Scientist: The target is an Fe2OG dioxygenase domain-containing protein from Bilateria, possibly just one domain of it, and the binder is a nanobody.

Target sequence: MSHCGCKGIRTCLVCEKEERQNETETKCSRKIHSFCDLCNMAYEGGTADDHPNHHGNTLEFPGIFIRRDFISSEEESDILEHIYKSPFVESQSGRRKQDYGPKVNFKRKKIKSDVFTGLPDFSRVLYDRMKSTDILKDFEPVEQCNLEYLPERGSSIDPHFDDFWLWGERLVTLNLGSDTILCMTSSDYPDISVHIPLFRNSLIVVYGPARHAWMHGIHRCDITEKRLAITYRELSAEFQPGGEKEQVGQNLLDIALTFDGVSVGSLKVS

Starting nanobody: QVQLQESGGGLVQAGGSLRLSCAASGNIISGGAMGWYRQAPGKEREFVAAIMKKGIAVYADSVKGRFTISRDNAKNTVYLQMNSLKPEDTAVYYCASLRRDYWGQGTQVTVSS

This is the structural model for those sequences.
Amino acid sequence: MSHCGCKGIRTCLVCEKEERQNETETKCSRKIHSFCDLCNMAYEGGTADDHPNHHGNTLEFPGIFIRRDFISSEEESDILEHIYKSPFVESQSGRRKQDYGPKVNFKRKKIKSDVFTGLPDFSRVLYDRMKSTDILKDFEPVEQCNLEYLPERGSSIDPHFDDFWLWGERLVTLNLGSDTILCMTSSDYPDISVHIPLFRNSLIVVYGPARHAWMHGIHRCDITEKRLAITYRELSAEFQPGGEKEQVGQNLLDIALTFDGVSVGSLKVS
Amino acid sequence: QVQLQESGGGLVQAGGSLRLSCAASGNIISGGAMGWYRQAPGKEREFVAAIMKKGIAVYADSVKGRFTISRDNAKNTVYLQMNSLKPEDTAVYYCASLRRDYWGQGTQVTVSS
């Protein structure tokens, strides 16, 4: 009897156990290019710590913004304390989650806002701080997800694009607890992967070509200790002023920016 | 259906300027993010510049400070102003959605030394 939050077969300890009975070991790897946030370039064979003395072949990699030390250690402790007062639910690939946002049927492309009570109150300070960053000065999040990664659960996230019909141009993540690697891949570059460092207490924005042309994921082996991600998402253009679903978008934003929400499933529904 | 048509290419002396235009027709599917790519003979297609619907621009390092991307949403058109052109800018320039599901036919830019 399997107990995982995956939909279909995915990278997780339970799903892989079921696949392992029919699987031969494969050896397939891409050449790693390590992204340096100070150079805005990816370098074959190195790490971000090599700055400024990078070597090897280079790849321009536009569409990544990193703000190191977006929060202090004290703020991290306070945020984690607030987060762990609420229950988590099972998510895909060994993760657990807390959702603040509309209920979405991604297959039917339907949105229900009746269970969405707003972003959590601690996110108001983070939202205000984001405004001091040029790329985020007009960023209006309508959704937040708190995601827990644990090594003992084999936590990971498979390569993917965030759904373009619903989510907008900028994918914002605050990384808590430990460092990890965001692995980016593209079918246009089948022989390489780009490794983006996710520093503890840093904020990353994935946008432009990185958002639109590269899948992103995190390998299990890059989760060596507990990590918590806080993701923020804005709506796509059809929900923005002038778009076909502008009123739906405005309603969601009005709810989100109350900053008085609890995670979905924490409320009794009559 | 989206159709993309580039114009404004041609032959120019090193140090000169060109302005490329990309007119889009039909519905915009990618949330409005558009870009320019280029391909020199015998080389892979490479990213040049992108502009998001809200006007945020992203540039390849090789063109920063020399090229400017802009858009006119009312005309459904994206522009690439190319200044201080170098022979290494010689390529076919393509307009595309950033998801790379829609491409223009390309326009030749040749920079003579």

Where do they meet?

Colleague: Around the target's Gly208, Pro209 and His212, with Pro62, Phe164 and the acidic Glu169 and Asp188 also in the site. Numbering is sequential along each chain, without an antibody scheme. All structures and binding outcomes here are computed, not measured.

Scientist: Take the starting nanobody as the baseline. Its Leu98, in CDR3, rests against the target's Gly208, Pro209 and His212. What does Leu98Ala do?

Colleague: It is predicted to be strongly deleterious, and no reliable binding arrangement emerges. Alanine probably cannot fill the space that leucine occupies against those residues.

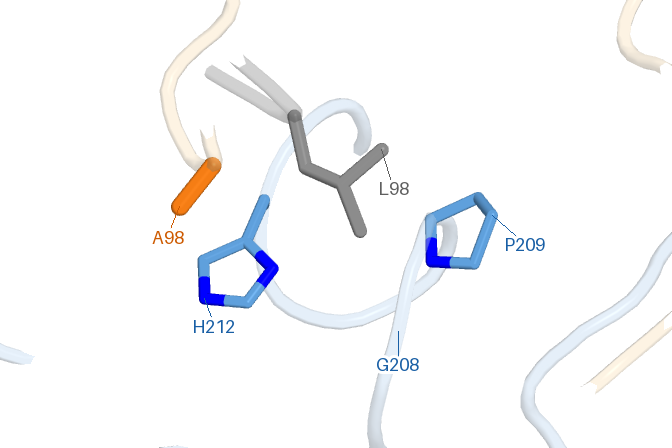
Leu98Ala beside Gly208, Pro209 and His212, with the old side chain gray, the new one orange and target residues blue. Throughout, dashed lines are the polar contacts of just the one model drawn; the text goes by what most predictions agree on, which may be fewer bonds.

Scientist: The binder's Tyr59, in CDR2, only grazes the target's Pro62. How about Tyr59Trp?

Colleague: The prediction is neutral, so tyrosine stays. Tryptophan grazes Pro62 too, and its larger ring apparently finds nothing more to grip.

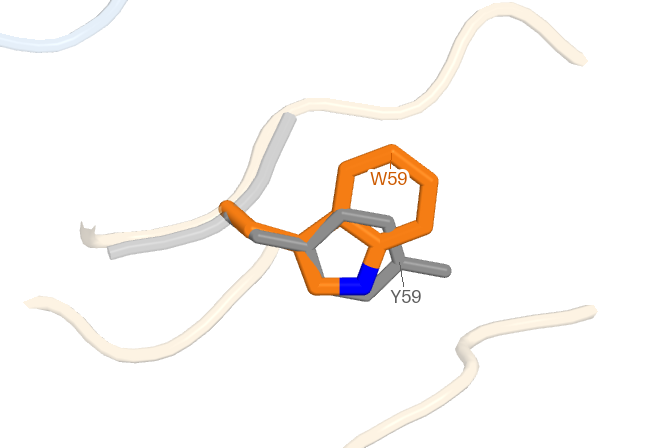
Tyr59Trp, with no target residue near enough to draw.

Scientist: Ser30, in CDR1, has no consistent contact with the target. And Ser30Gly?

Colleague: That is predicted to be neutral and is not kept. Glycine makes no lasting contact either, so the serine side chain seems to add little.

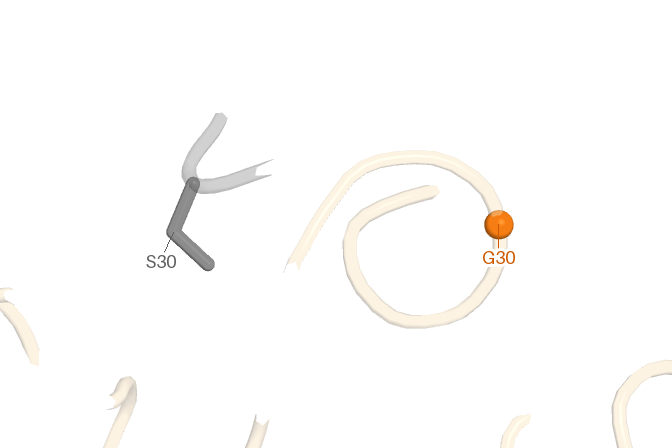
Ser30Gly, with the old binder overlaid on the new pose and no target residue within range.

Scientist: In CDR3, Arg99 lies against the target's Phe164 and His212. What happens with Arg99Trp?

Colleague: It is predicted to destabilize the complex greatly, leaving the binder's placement uncertain. Arginine can lay a flat, charged group against aromatic rings from the end of a flexible chain, which rigid tryptophan may be unable to imitate.

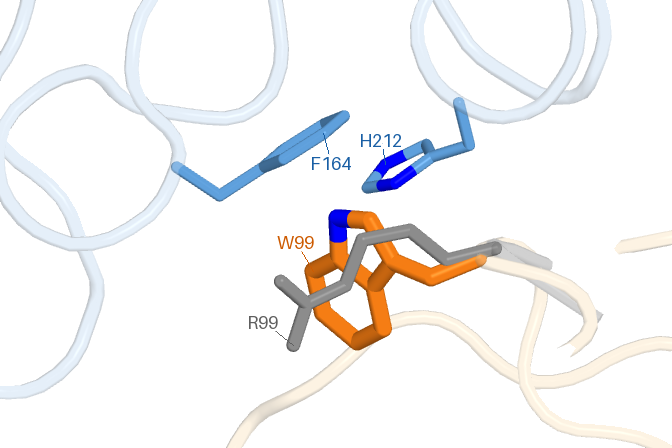
Arg99Trp overlaid on the earlier pose, with the target's Phe164 and His212.

Scientist: Gly31, in CDR1, brushes the target's Glu169 and Ala237. What about Gly31Thr?

Colleague: It is predicted to be neutral, and the baseline stands. Threonine brushes only Ala237. The binder's Met52 also loses contact with the target's Tyr207, and its Lys54 loses a hydrogen bond to the backbone of the target's Asp138, so those contacts may be dispensable.

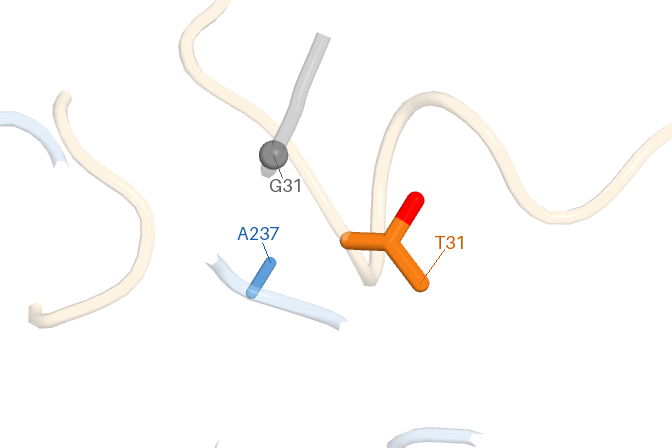
Gly31Thr near the target's Ala237, with the old binder overlaid on the new pose.

Scientist: Arg100, in CDR3, forms a salt bridge with the target's Asp188, hydrogen bonds to Ser186 and the Ala213 backbone, and presses against Asp188 and Ala213. How does Arg100Ser fare?

Colleague: The predicted effect is severely deleterious, with no dependable model of the complex. Serine is short and uncharged, so it presumably can neither pair with the aspartate nor span those partners.

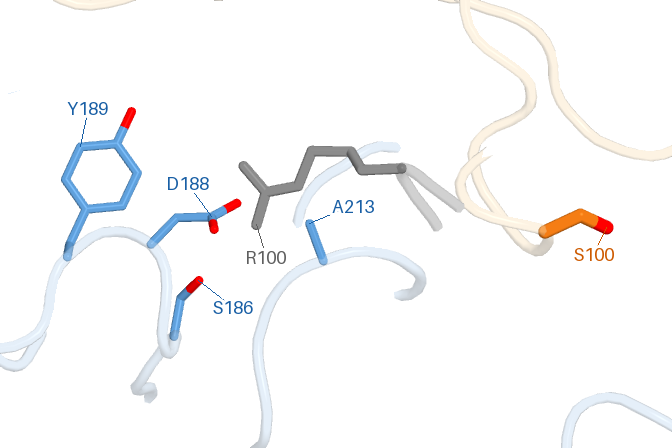
Arg100Ser overlaid on the earlier pose, with the target's Ser186, Asp188, Tyr189 and Ala213.

Scientist: Ala33, in CDR1, sits against the target's His212. What does Ala33Gln bring?

Colleague: A large predicted destabilization, and the binder finds no convincing position. Glutamine may be too big for a spot where a methyl group already reaches the histidine.

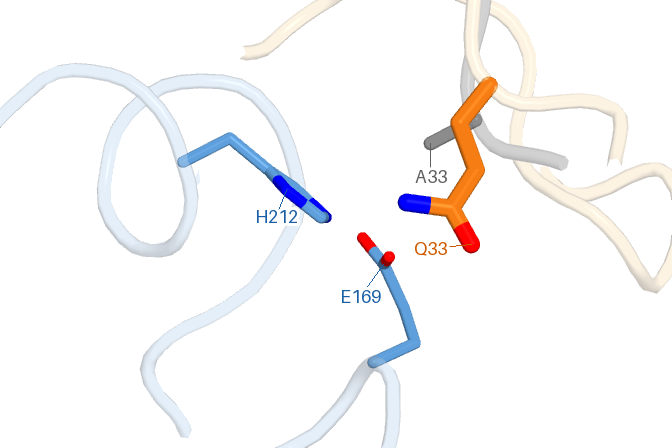
Ala33Gln with the target's Glu169 and His212.

Scientist: Back to the binder's Arg99, against Phe164 and His212. What about Arg99Gln?

Colleague: It is predicted to be highly deleterious, again without a trustworthy arrangement. Glutamine has a flat, polar end, but it is shorter and uncharged, and either difference could matter.

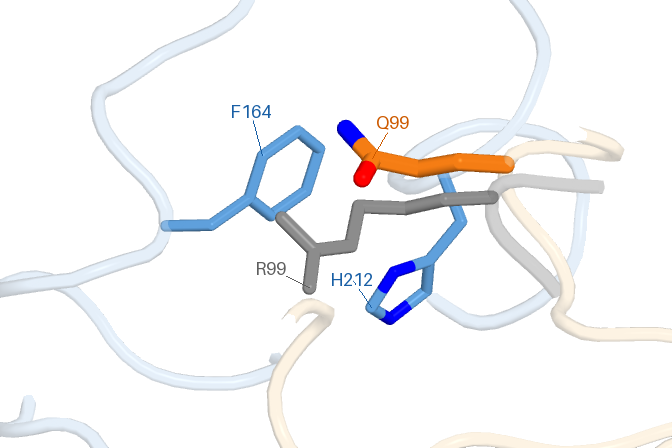
Arg99Gln with the target's Phe164 and His212.

Scientist: And Tyr59Ser, replacing the binder's ring that skims Pro62?

Colleague: That is predicted to be beneficial, and this variant becomes the baseline. Serine has no steady contact with the target, and the binder's neighboring Val58 loses its contact with the target's Pro209. The contacts don't explain the gain.

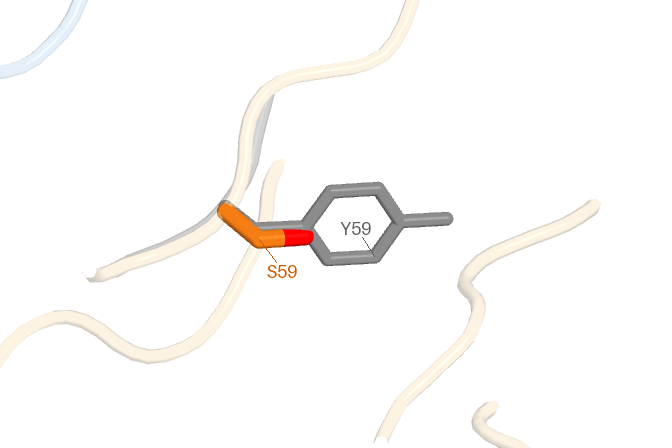
Tyr59Ser, with no target residue close enough to appear.

Scientist: With Ser59 in place, what does Arg99Lys do to the binder residue lying on Phe164 and His212?

Colleague: It is predicted to destabilize the complex sharply, and no credible placement results. Lysine keeps the positive charge, so charge alone seems insufficient. Arginine's reach and flat guanidinium group probably matter.

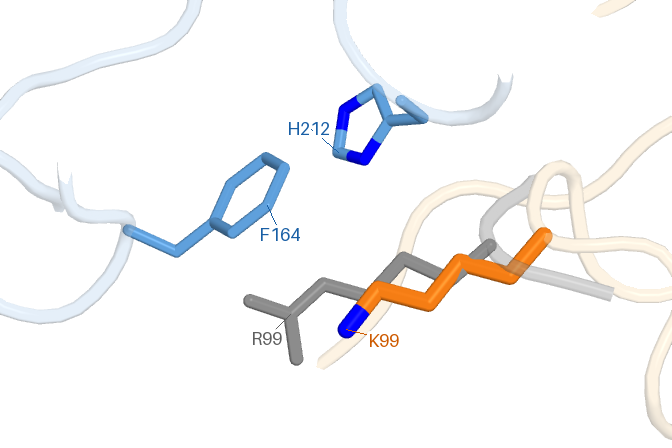
Arg99Lys with the target's Phe164 and His212.

Scientist: Lys53, in CDR2, leans on the target's Ala237. How does Lys53Arg compare?

Colleague: It is predicted to stabilize the complex substantially, so it joins Ser59 in the baseline. Arg53 keeps the Ala237 contact and adds a backbone hydrogen bond with the target's Glu169. Arginine may seat the loop in a way that allows this bond, though that is an inference.

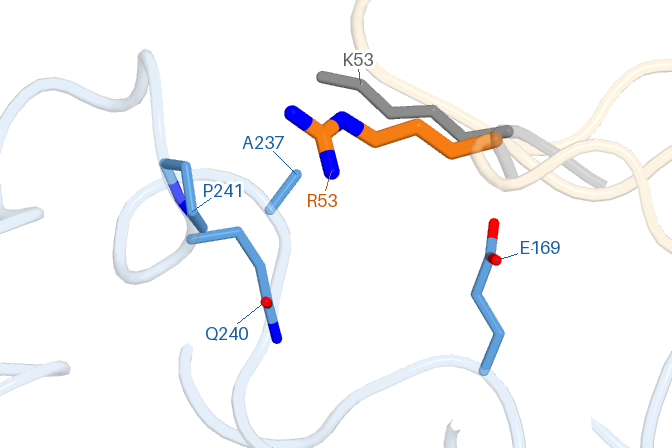
Lys53Arg with the target's Glu169, Ala237, Gln240 and Pro241.

Scientist: On that baseline, what about Arg99Tyr, at the contact with the target's Phe164 and His212?

Colleague: The prediction is strongly deleterious, with the binding arrangement unresolved. As with tryptophan, an aromatic ring appears to be no substitute for arginine's long, charged side chain.

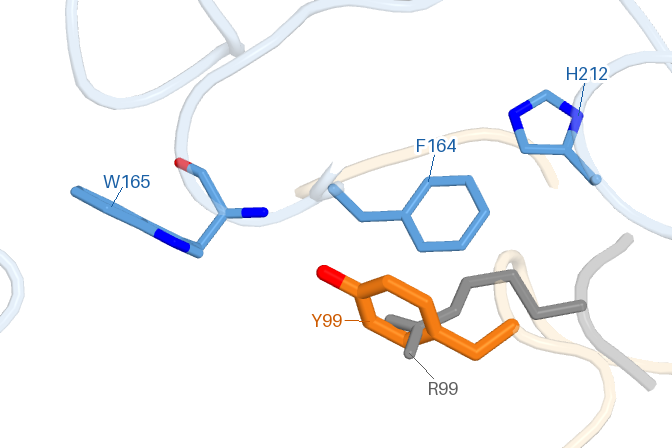
Arg99Tyr with the target's Phe164, Trp165 and His212.

Scientist: The binder's Leu98 still covers Gly208, Pro209 and His212. What does Leu98Ile do?

Colleague: It is predicted to be very deleterious, and the binder cannot be placed with confidence. Isoleucine matches leucine in size but branches nearer the backbone, which suggests that shape matters here.

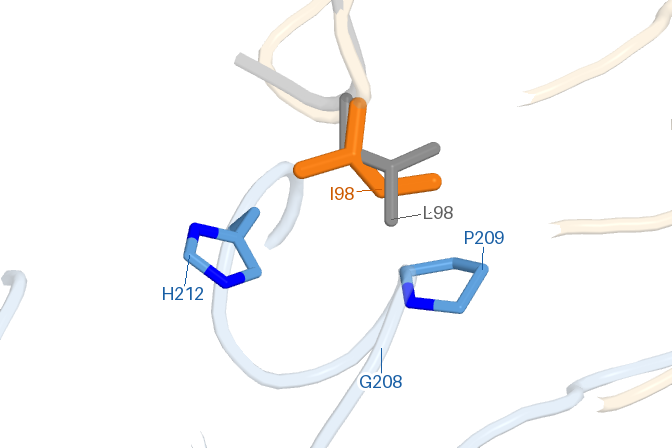
Leu98Ile with the target's Gly208, Pro209 and His212.

Scientist: And Arg99Ser, at the binder position that meets Phe164 and His212?

Colleague: It is predicted to destabilize the complex greatly. Serine only brushes His212 and misses Phe164, probably because it is too short. The binder's Arg100 gains packing and a hydrogen bond with the target's Tyr189, while its Val58 loses the target's Pro62 and its Asp61 loses a backbone hydrogen bond with the target's Glu60. The new contacts apparently don't compensate.

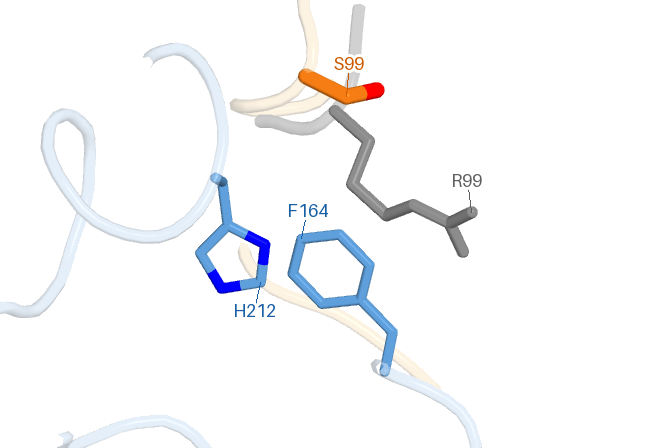
Arg99Ser with the target's Phe164 and His212.

Scientist: What about Leu98Met, where the binder's leucine lies on Gly208, Pro209 and His212?

Colleague: That is predicted to be strongly deleterious. Methionine touches the same residues, so the contacts alone don't explain it. Together with alanine and isoleucine, it suggests that leucine's particular branched shape fits this surface.

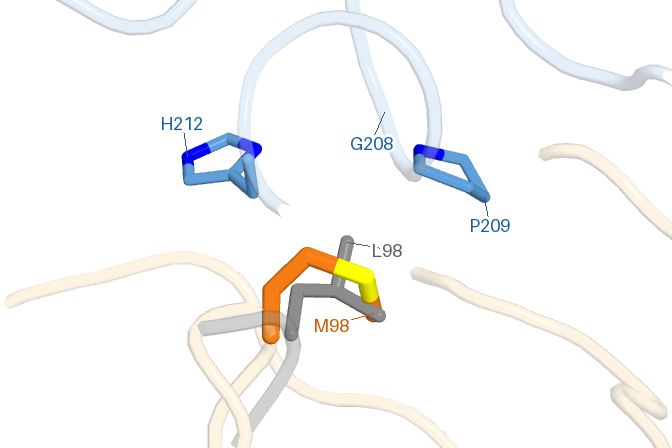
Leu98Met with the target's Gly208, Pro209 and His212.

Scientist: Which design comes out best overall?

Colleague: Tyr59Ser + Lys53Arg. It is predicted to bind far better than the starting nanobody, with moderate confidence in the modelled interface.

Final nanobody: QVQLQESGGGLVQAGGSLRLSCAASGNIISGGAMGWYRQAPGKEREFVAAIMRKGIAVSADSVKGRFTISRDNAKNTVYLQMNSLKPEDTAVYYCASLRRDYWGQGTQVTVSS

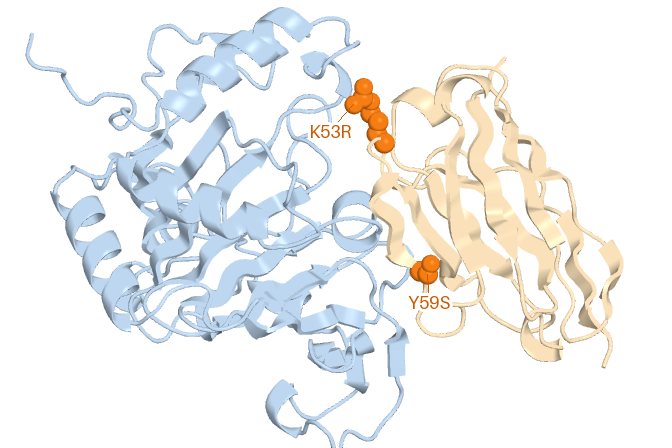
The whole final complex, with the target pale blue, the binder pale orange and the changed side chains as orange spheres.

Scientist: So what does this target want from a binder?

Colleague: The predictions favor an intact CDR3 core: Leu98 on the target's Gly208, Pro209 and His212, Arg99 against Phe164 and His212, and Arg100 paired with Asp188. They also favor small Ala33 beside His212, arginine at binder position 53 near Glu169 and Ala237, and serine over a large ring at 59. The binder's Phe47, Ala50 and Val58 provide nonpolar contacts with the target's Pro62 or Pro209, though no variant tests them, and the changes at 30 and 31 make little difference. The predictions argue against enlarging Ala33, shortening Arg100, or replacing Leu98 or Arg99, even with chemically similar residues.